Trp90 is the landmark of this site: a broad aromatic residue on a target strand, close to a run of acidic residues (Asp102, Asp103, Asp105, Asp106). The target is a DUF1566 domain-containing protein from Burkholderiales, and the binder is a 68-residue minibinder. Every structure and verdict here is a prediction model's opinion of the interface, computed and never measured at the bench.

Target sequence: MQQVQIPPLAEGEVYVCSVGDRRGELTHLILLPGDNERASQPDQQKWAEEIKGGDLPTLAEHALMREHCPEEFKDAVYWSKRNDGDGFAWSTDFGSGIQYCDDEDDNFRARRVRRFKG
Starting binder, the first reference: VDFSNLQNLQPVTPELKATYRRAKAALEQGGLDALRPIIPELERGARNDQDRYIVWRVQLSLERAEAQ

Modelled complex:
């Protein structure tokens, strides 16, 4: 049985899963420490990038984290990386799993991830 | 990992975005009194469930602000 090699994790990091693309290339999803207080989507993006390699999760990554590590999130709305244009962005309600398109200036929570290829 | 459970999400329509932007500017410039008359226009303009969600959020925010 062949196992995916998980990189060493820093303190407070959580390995979520590895996702293969159509070419079989793996990306490892790592949840970074911190659960930021409610702020706008652009402010949450800036906060996420304060850690080297840090980023907001995609909507798909939110779904993966809700499936694999729901205990790492509050029953609250979290901003995603996805923009919809014209001042709108997407979020996930981690209580219900429903994903919404909202004014990017609305204040929601965020967590941040890093991605590692290999 | 299976991505098939990610919903086929509808965006806010361009028409509703335009009305919403005008509502937001009105709120910023003239407060709740300036926002309130635009609400019926948002309601009439909503075309999909994502639009209706946005209208609901605006209505809820107004109700909360007026209850202060």
């Amino acid at each position: 049985m062949q196992q995916v090699q998980i990189p060493p994790l820093a303190e407070g990091e959580v390995y979520v899963c590895s996702v293969g693309d159509r070419r079989g290339e793996l990306t490892h999803l790592i949840l970074l420490p911190g659960d930021n207080e409610r702020a706008s989507q652009p402010d949450q993006q800036k906060w996420a990038e304060e850690i080297k390699g840090g980023d907001l999760p995609t909507l798909a990554e939110h779904a993966l984290m809700r499936e694999h590590c729901p205990e790492e999130f509050k029953d609250a709305v979290y901003w995603s990386k996805r923009n919809d244009g014209d001042g709108f962005a997407w979020s996930t309600d981690f209580g219900s799993g429903i994903q919404y398109c909202d004014d990017e200036d609305d204040n929601f929570r965020a967590r941040r991830v890093r991605r590692f290829k290999g | 990992v299976d991505f098939s459970n990610l919903q086929n999400l509808q965006p806010v329509t361009p028409e509703l975005k335009a009305t919403y932007r005008r509502a937001k500017a009105a709120l910023e410039q003239g407060g709740l009194d300036a926002l309130r008359p635009i609400i019926p226009e948002l309601e009439r303009g909503a075309r999909n469930d994502q639009d209706r969600y946005i209208v609901w959020r605006v209505q809820l925010s107004l109700e909360r602000a007026e209850a202060q």

In the starting model, binder helices 2 and 4 and the loop before helix 2 cover the site. Each variant below is compared with the reference, meaning the best design so far.

Position 50, Gln to Glu

Q: Is Gln50 to Glu expected to be affinity-enhancing or affinity-reducing?

A: Expected to be strongly reducing, so the reference stays. Gln50 sits on binder helix 4, where its side chain hydrogen-bonds to the backbone of target Cys101 and packs against that residue. With Glu50, the model no longer settles on a confident pose. A likely reason is charge: Glu brings a negative group to a target surface already rich in Asp.

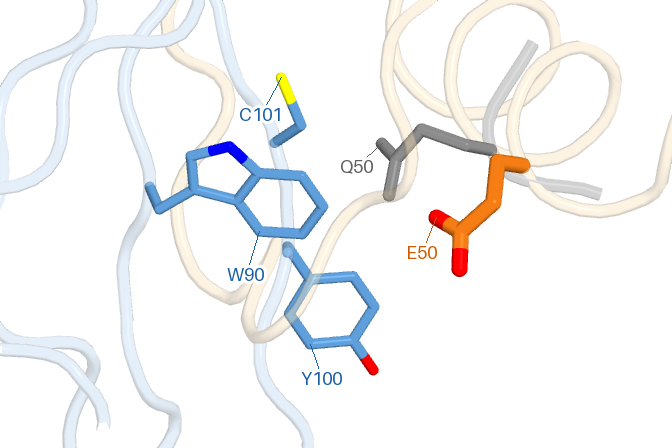
Gln50 to Glu, with old side chain gray, new one orange and target residues Trp90, Tyr100 and Cys101 blue; the variant is laid onto the earlier pose. The close-ups each come from a single predicted structure, whose polar contacts are dashed; the text counts only contacts that most of the models share.

Positions 3 and 17

Q: What's the predicted binding outcome of Phe3 to Gln with Lys17 to Asn?

A: A large reduction; the reference is unchanged. Phe3, in the binder's first loop, has no steady target contact. Lys17, on helix 2, pairs with target Asp84, hydrogen-bonds to the backbone of Asp84 and Gly85, and packs on Asp86 and Phe88. The variant has no reliable placement. Losing the Lys charge probably hurts, though the edits are not separated.

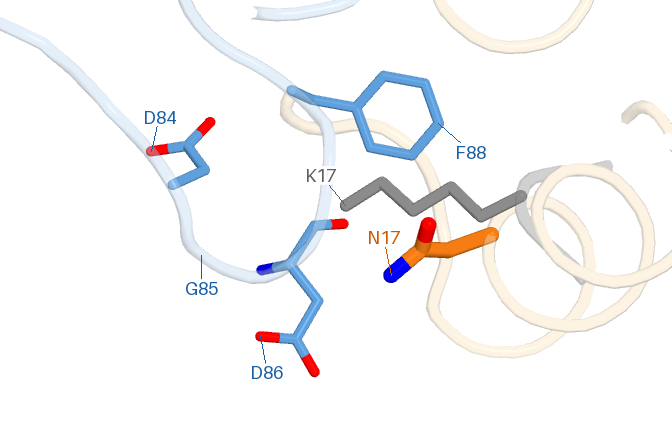
Lys17 to Asn near target Asp84, Gly85, Asp86 and Phe88.

Positions 9, 17, 24 and 53

Q: How does the set Leu9 to Tyr, Lys17 to Met, Lys24 to Glu and Tyr53 to Glu look for binding?

A: Poor; predicted binding deteriorates sharply, and the reference holds. Leu9 packs on target Trp90 and Gln99. Lys17 and Lys24 form salt bridges with acidic residues, Lys24 with Asp103 and Asp105. Tyr53 packs on Tyr100 and Asp102 and hydrogen-bonds to Asp102. None of these contacts can be trusted in the variant. The set removes two positive charges and adds two negative ones, a plausible cause of repulsion, but no single edit can be blamed.

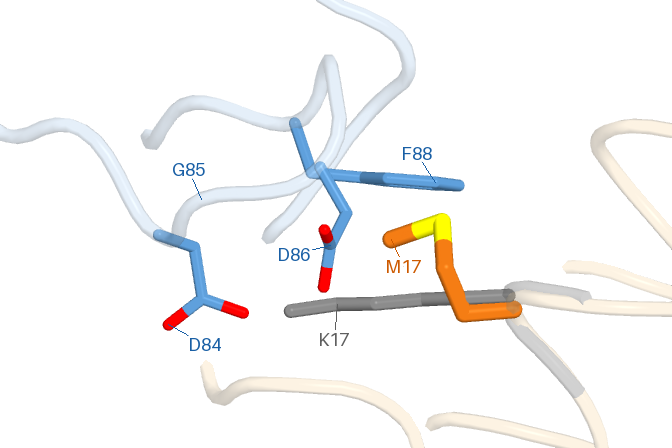
Lys17 to Met near target Asp84, Gly85, Asp86 and Phe88, laid onto the earlier pose.

Positions 6 and 20

Q: Is Leu6 to Ile with Tyr20 to Ile expected to be affinity-enhancing or affinity-reducing?

A: Expected to be reducing, by a plain margin, so neither edit is kept. Here the model does give a pose to read. Ile6, on helix 1, gains packing on target Ala60. Tyr20, on helix 2, had packed on Phe88 and Asp103 and hydrogen-bonded to Asp103; Ile20 has no steady contact. Arg21 picks up a salt bridge with Asp103 and Gln50 packs on Tyr100, but Tyr53 loses its contacts with Asp102. Ile cannot replace Tyr's hydroxyl, which may be part of the cost.

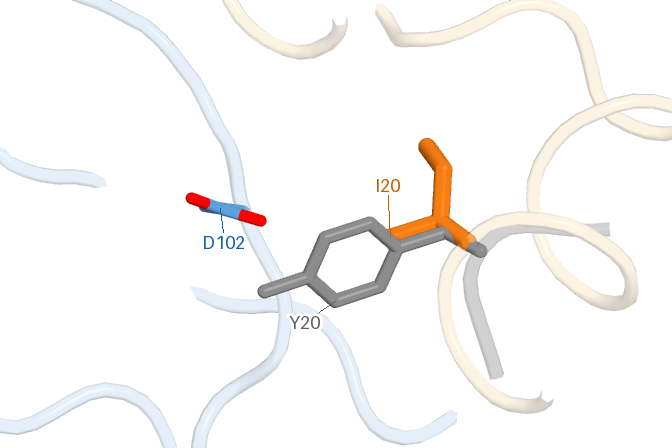
Tyr20 to Ile with target Asp102, the old binder laid onto the new pose.

Position 57, Arg to Thr

Q: What's the predicted binding outcome of Arg57 to Thr?

A: A large reduction; Arg57 stays in the reference. This helix 4 residue forms salt bridges with target Asp102 and Asp106. The Thr57 variant yields no dependable pose. Thr is short and uncharged, so it cannot form those salt bridges, and this edit was made alone.

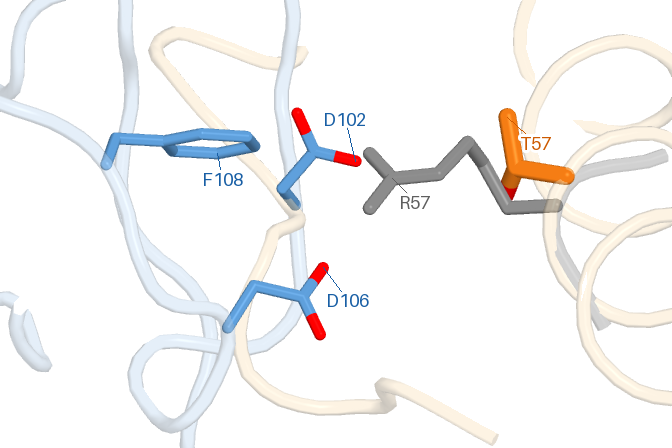
Arg57 to Thr near target Asp102, Asp106 and Phe108, laid onto the earlier pose.

Position 50, Gln to Ile

Q: How does Gln50 to Ile look for binding?

A: Poor; predicted binding falls steeply, and the reference keeps Gln50. The reference side chain hydrogen-bonds to the Cys101 backbone as well as packing there. With Ile50 the model loses confidence in the whole arrangement. Ile offers bulk but no hydrogen-bonding group, which probably leaves the Cys101 backbone unsatisfied.

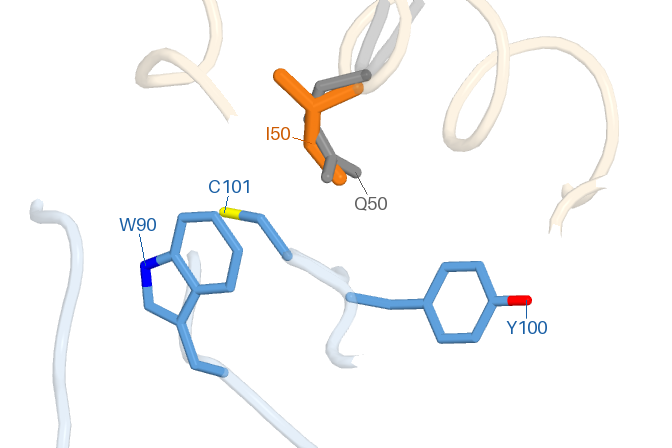
Gln50 to Ile near target Trp90, Tyr100 and Cys101, laid onto the earlier pose.

Positions 1, 3, 20 and 50

Q: Is the set Val1 to Leu, Phe3 to Val, Tyr20 to Ser and Gln50 to Ile expected to be affinity-enhancing or affinity-reducing?

A: Expected to be strongly reducing; nothing carries forward. Val1 and Phe3 have no steady contact in the reference, while Tyr20 holds Phe88 and Asp103 and Gln50 holds Cys101. The variant's pose is too uncertain to interpret. Gln50 to Ile already fares as badly alone, so it may account for much of this, and the other three edits remain untested individually.

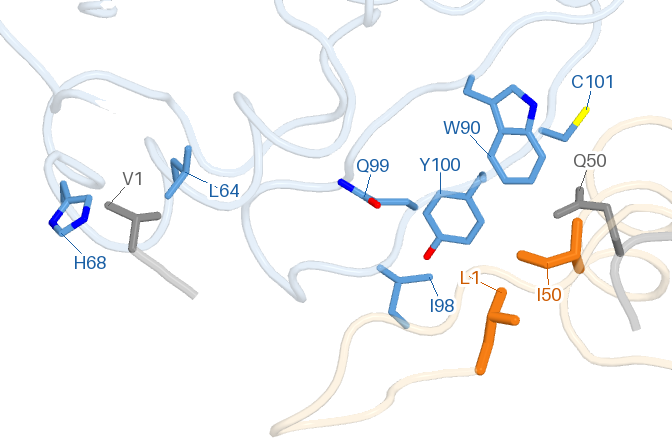
Gln50 to Ile and Val1 to Leu, with target Leu64, His68, Trp90, Ile98, Gln99, Tyr100 and Cys101.

Positions 3 and 20

Q: What's the predicted binding outcome of Phe3 to Trp with Tyr20 to Gln?

A: A large reduction, leaving the reference as it was. Phe3 makes no steady contact, whereas Tyr20 packs on target Phe88 and Asp103 and hydrogen-bonds to Asp103. No confident interface survives. Gln is polar but lacks an aromatic ring to set against Phe88, a possible reason, though the Trp3 edit may contribute.

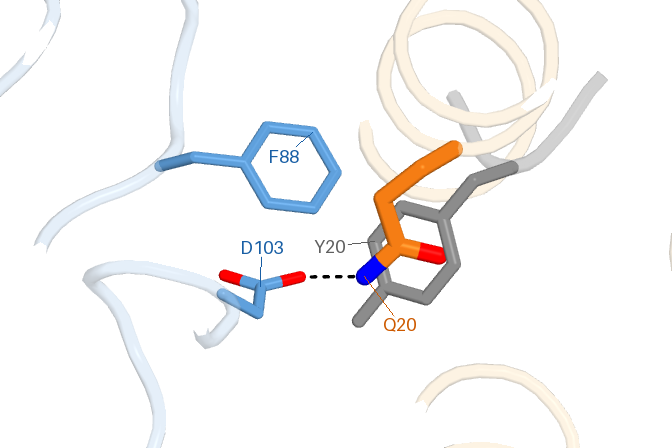
Tyr20 to Gln beside target Phe88 and Asp103.

Positions 10, 20, 53 and 54

Q: How does the set Gln10 to Ser, Tyr20 to Met, Tyr53 to Phe and Ile54 to Val look for binding?

A: Poor; a severe predicted loss, and the reference remains. Gln10 only grazes target Trp90. Tyr20 and Tyr53 hydrogen-bond to Asp103 and Asp102 respectively, and Ile54 packs on Phe88. The model cannot place the variant with confidence. Met and Phe both lack the Tyr hydroxyl, so two hydrogen bonds to acidic residues are likely forfeited, but the edits came together.

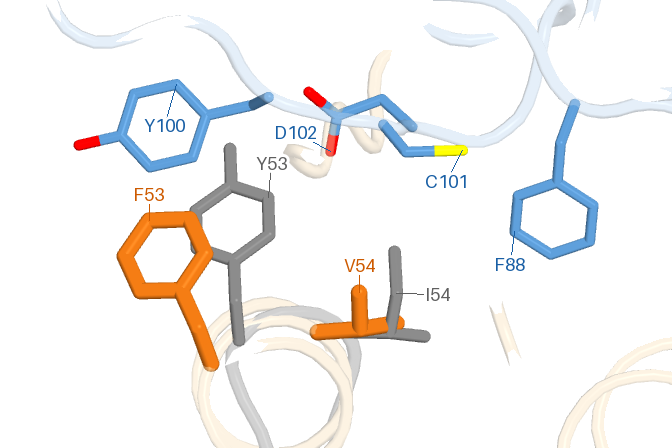
Tyr53 to Phe and Ile54 to Val, with target Phe88, Tyr100, Cys101 and Asp102, laid onto the earlier pose.

Position 11, Pro to Lys

Q: Is Pro11 to Lys expected to be affinity-enhancing or affinity-reducing?

A: Expected to be strongly reducing; Pro11 stays. It lies in the loop before helix 2 and makes only light contact with target Asp84 and Trp90. The Lys11 variant has no trustworthy pose. Such slight contacts don't explain so large a drop, especially with an Asp nearby. Perhaps the loop needs proline's rigidity.

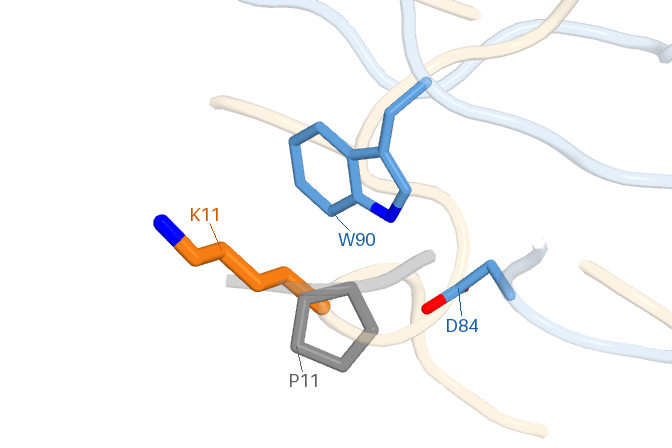
Pro11 to Lys near target Asp84 and Trp90, laid onto the earlier pose.

Positions 1, 3, 17 and 20

Q: What's the predicted binding outcome of Val1 to Met, Phe3 to Leu, Lys17 to Leu and Tyr20 to Arg?

A: A large reduction, so the reference is kept. Val1 and Phe3 have no steady contacts to lose. Lys17 engages target Asp84, Gly85, Asp86 and Phe88, and Tyr20 engages Phe88 and Asp103. The variant leaves the binder without a confident position. Leu17 cannot pair with Asp84, which may matter; whether Arg20 helps or harms is hidden by the grouping.

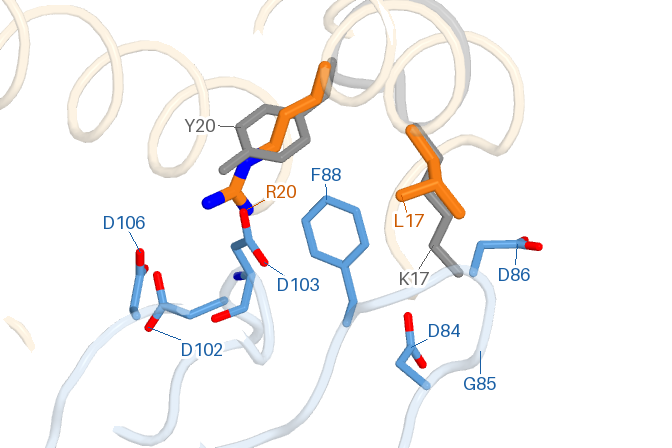
Lys17 to Leu and Tyr20 to Arg, with target Asp84, Gly85, Asp86, Phe88, Asp102, Asp103 and Asp106, laid onto the earlier pose.

Positions 5 and 10

Q: How does Asn5 to Leu with Gln10 to Arg look for binding?

A: Promising: predicted binding improves, and both edits enter the reference. The contacts don't explain why. Residue 5, on helix 1, has no steady target contact before or after, and residue 10 still only skims Trp90. Gln50 even gives up its packing on Cys101. An added positive charge may suit this acidic target, but neither edit can be credited on its own.

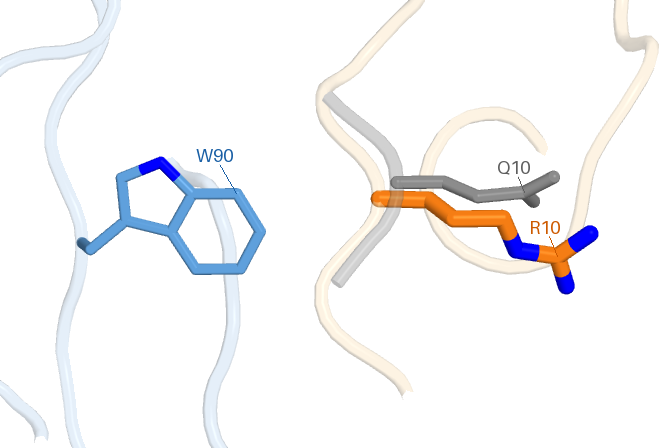
Gln10 to Arg beside target Trp90.

Positions 6, 12, 24 and 54

Q: Is the set Leu6 to Tyr, Val12 to Ala, Lys24 to His and Ile54 to Thr expected to be affinity-enhancing or affinity-reducing?

A: Expected to be strongly reducing; the reference, with Leu5 and Arg10, stands. In it, Leu6 packs on target Leu59 and Ala60, Val12 on Phe88 and Cys101, and Ile54 on Phe88, while Lys24 pairs with Asp103 and Asp105. The variant's pose is unreliable. Ala and Thr offer less greasy surface than Val and Ile, a likely but unisolated part of the loss.

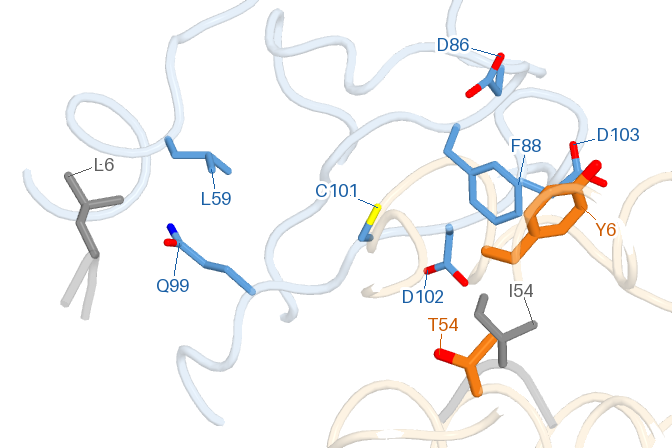
Leu6 to Tyr and Ile54 to Thr, with target Leu59, Asp86, Phe88, Gln99, Cys101, Asp102 and Asp103, laid onto the earlier pose.

Positions 3, 20, 50 and 53

Q: What's the predicted binding outcome of Phe3 to Ile, Tyr20 to Lys, Gln50 to Tyr and Tyr53 to Trp?

A: A large reduction; no edit is adopted. Phe3 lightly touches target Leu64. Tyr20 and Tyr53 keep their Asp103 and Asp102 contacts in the reference, and Gln50 now packs on Trp90 and Tyr100 while hydrogen-bonding to the backbone of Gln99 and Cys101. The model finds no secure pose for the variant. Tyr50 is much bulkier than Gln and may not fit, though three other edits share the blame.

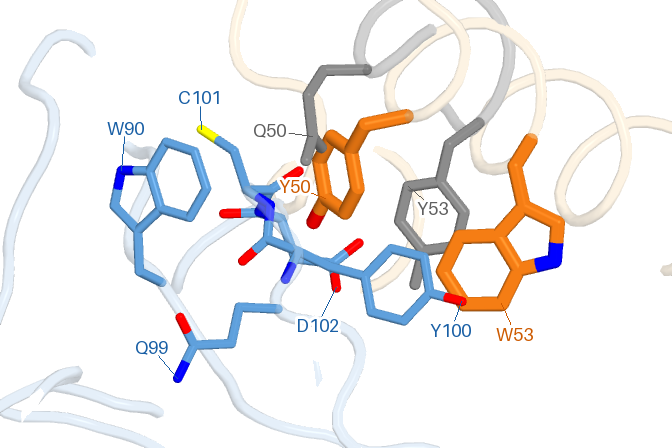
Gln50 to Tyr and Tyr53 to Trp, with target Trp90, Gln99, Tyr100, Cys101 and Asp102, laid onto the earlier pose.

Positions 5, 6, 10 and 50

Q: How does the set Leu5 to Asn, Leu6 to Ala, Arg10 to Thr and Gln50 to Asn look for binding?

A: Promising: predicted binding improves, and all four edits join the reference. Asn5 lightly touches target Gly97, Ile98 and Gln99; Ala6 gives up the packing on Leu59 and Ala60; Thr10 still just brushes Trp90. Asn50 packs on Tyr100 and Cys101 and keeps the hydrogen bond to the Cys101 backbone, but not the one to Gln99. Elsewhere, Pro11 packs on Trp90, Ile54 on Asp102 and Arg57 on Phe108. Asn retains Gln's amide on a shorter side chain, which may be why position 50 tolerates it. The gain belongs to the set.

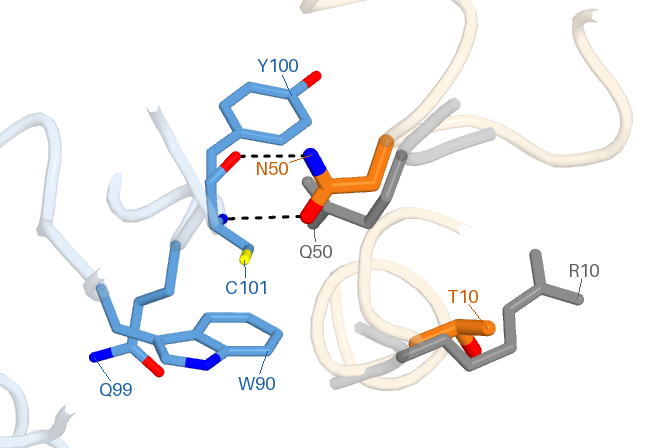
Gln50 to Asn and Arg10 to Thr, with target Trp90, Gln99, Tyr100 and Cys101.

Position 10, Thr to Arg

Q: Is Thr10 to Arg expected to be affinity-enhancing or affinity-reducing?

A: Expected to be enhancing, so Arg10 returns to the reference. It is the only edit here, yet its contact is unchanged: a glancing touch on target Trp90. The local contacts therefore don't account for the gain. A general attraction between Arg's positive charge and the acidic target is one possibility.

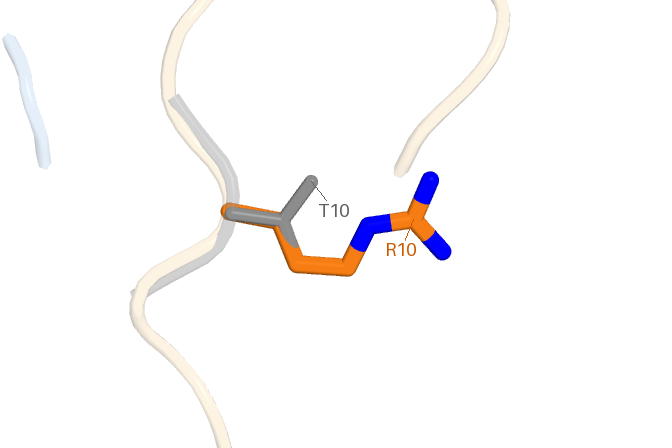
Thr10 to Arg, with no target residue close enough to be drawn.

Positions 11 and 12

Q: What's the predicted binding outcome of Pro11 to Val with Val12 to Gly?

A: A large reduction, and the reference keeps both residues. Pro11 packs on target Trp90 and Cys101, and Val12 on Phe88 and Cys101. The variant has no pose worth trusting. Gly has no side chain to pack and loosens the loop, a plausible cause, but the Val11 edit is not separated from it.

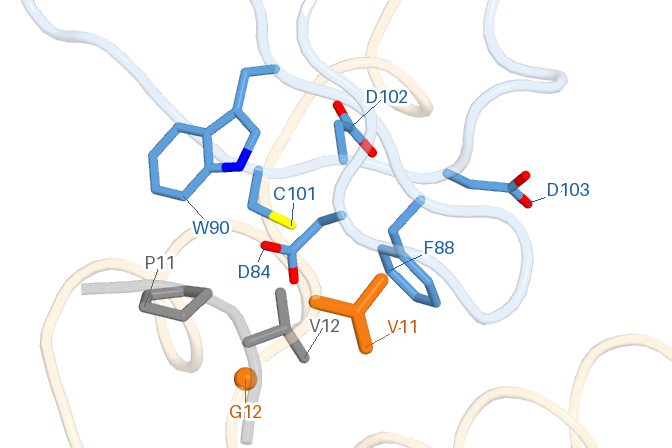
Pro11 to Val and Val12 to Gly, with target Asp84, Phe88, Trp90, Cys101, Asp102 and Asp103, laid onto the earlier pose.

The overall best

The last reference is the best design, predicted to bind far better than the start. It differs from the start at three positions: Ala6, Arg10 and Asn50. Residue 5 is back to Asn.

Final binder: VDFSNAQNLRPVTPELKATYRRAKAALEQGGLDALRPIIPELERGARNDNDRYIVWRVQLSLERAEAQ

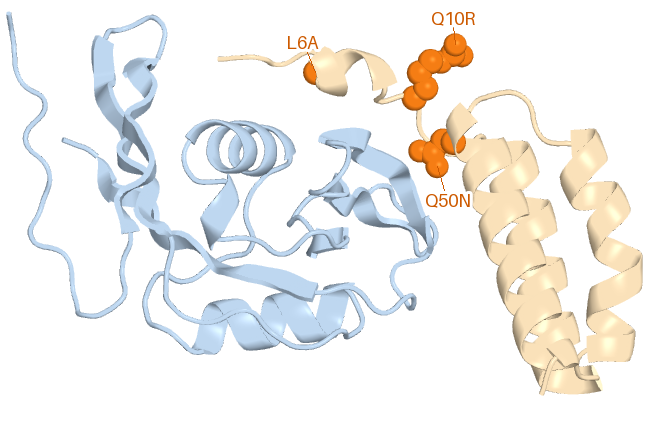
The whole final complex, target pale blue and binder pale orange, with side chains that differ from the start as orange spheres.

What this target wants from a binder

The predictions favor positive charge facing the acidic residues. Arg57 has the clearest support, since Thr alone is heavily penalized there. Lys17 and Lys24 fit the same pattern, but their replacements were tried only in groups.

Position 50 favors a side-chain amide that reaches the Cys101 backbone. Gln and Asn both serve, while Glu and Ile each fail alone. Tyr20 and Tyr53 appear to need both ring and hydroxyl, for packing and for hydrogen bonds to Asp103 and Asp102; every replacement tried sits in a losing group, so this remains an inference.

Around Trp90, Phe88 and Cys101, the predictions favor keeping Leu9, Pro11 and Val12. Only Pro11 to Lys was tested alone. Ile54 and Phe3 are also best left greasy: Phe3 packs on Ala63 and Leu64 in the final model, although its replacements were never isolated. Arg10 beats Thr10 in a direct comparison, for reasons the contacts don't show. Ala6 is acceptable in the best design, so packing at position 6 seems dispensable.

Above all, avoid adding negative charge, trading the position 50 amide for a greasy side chain, or removing Arg57.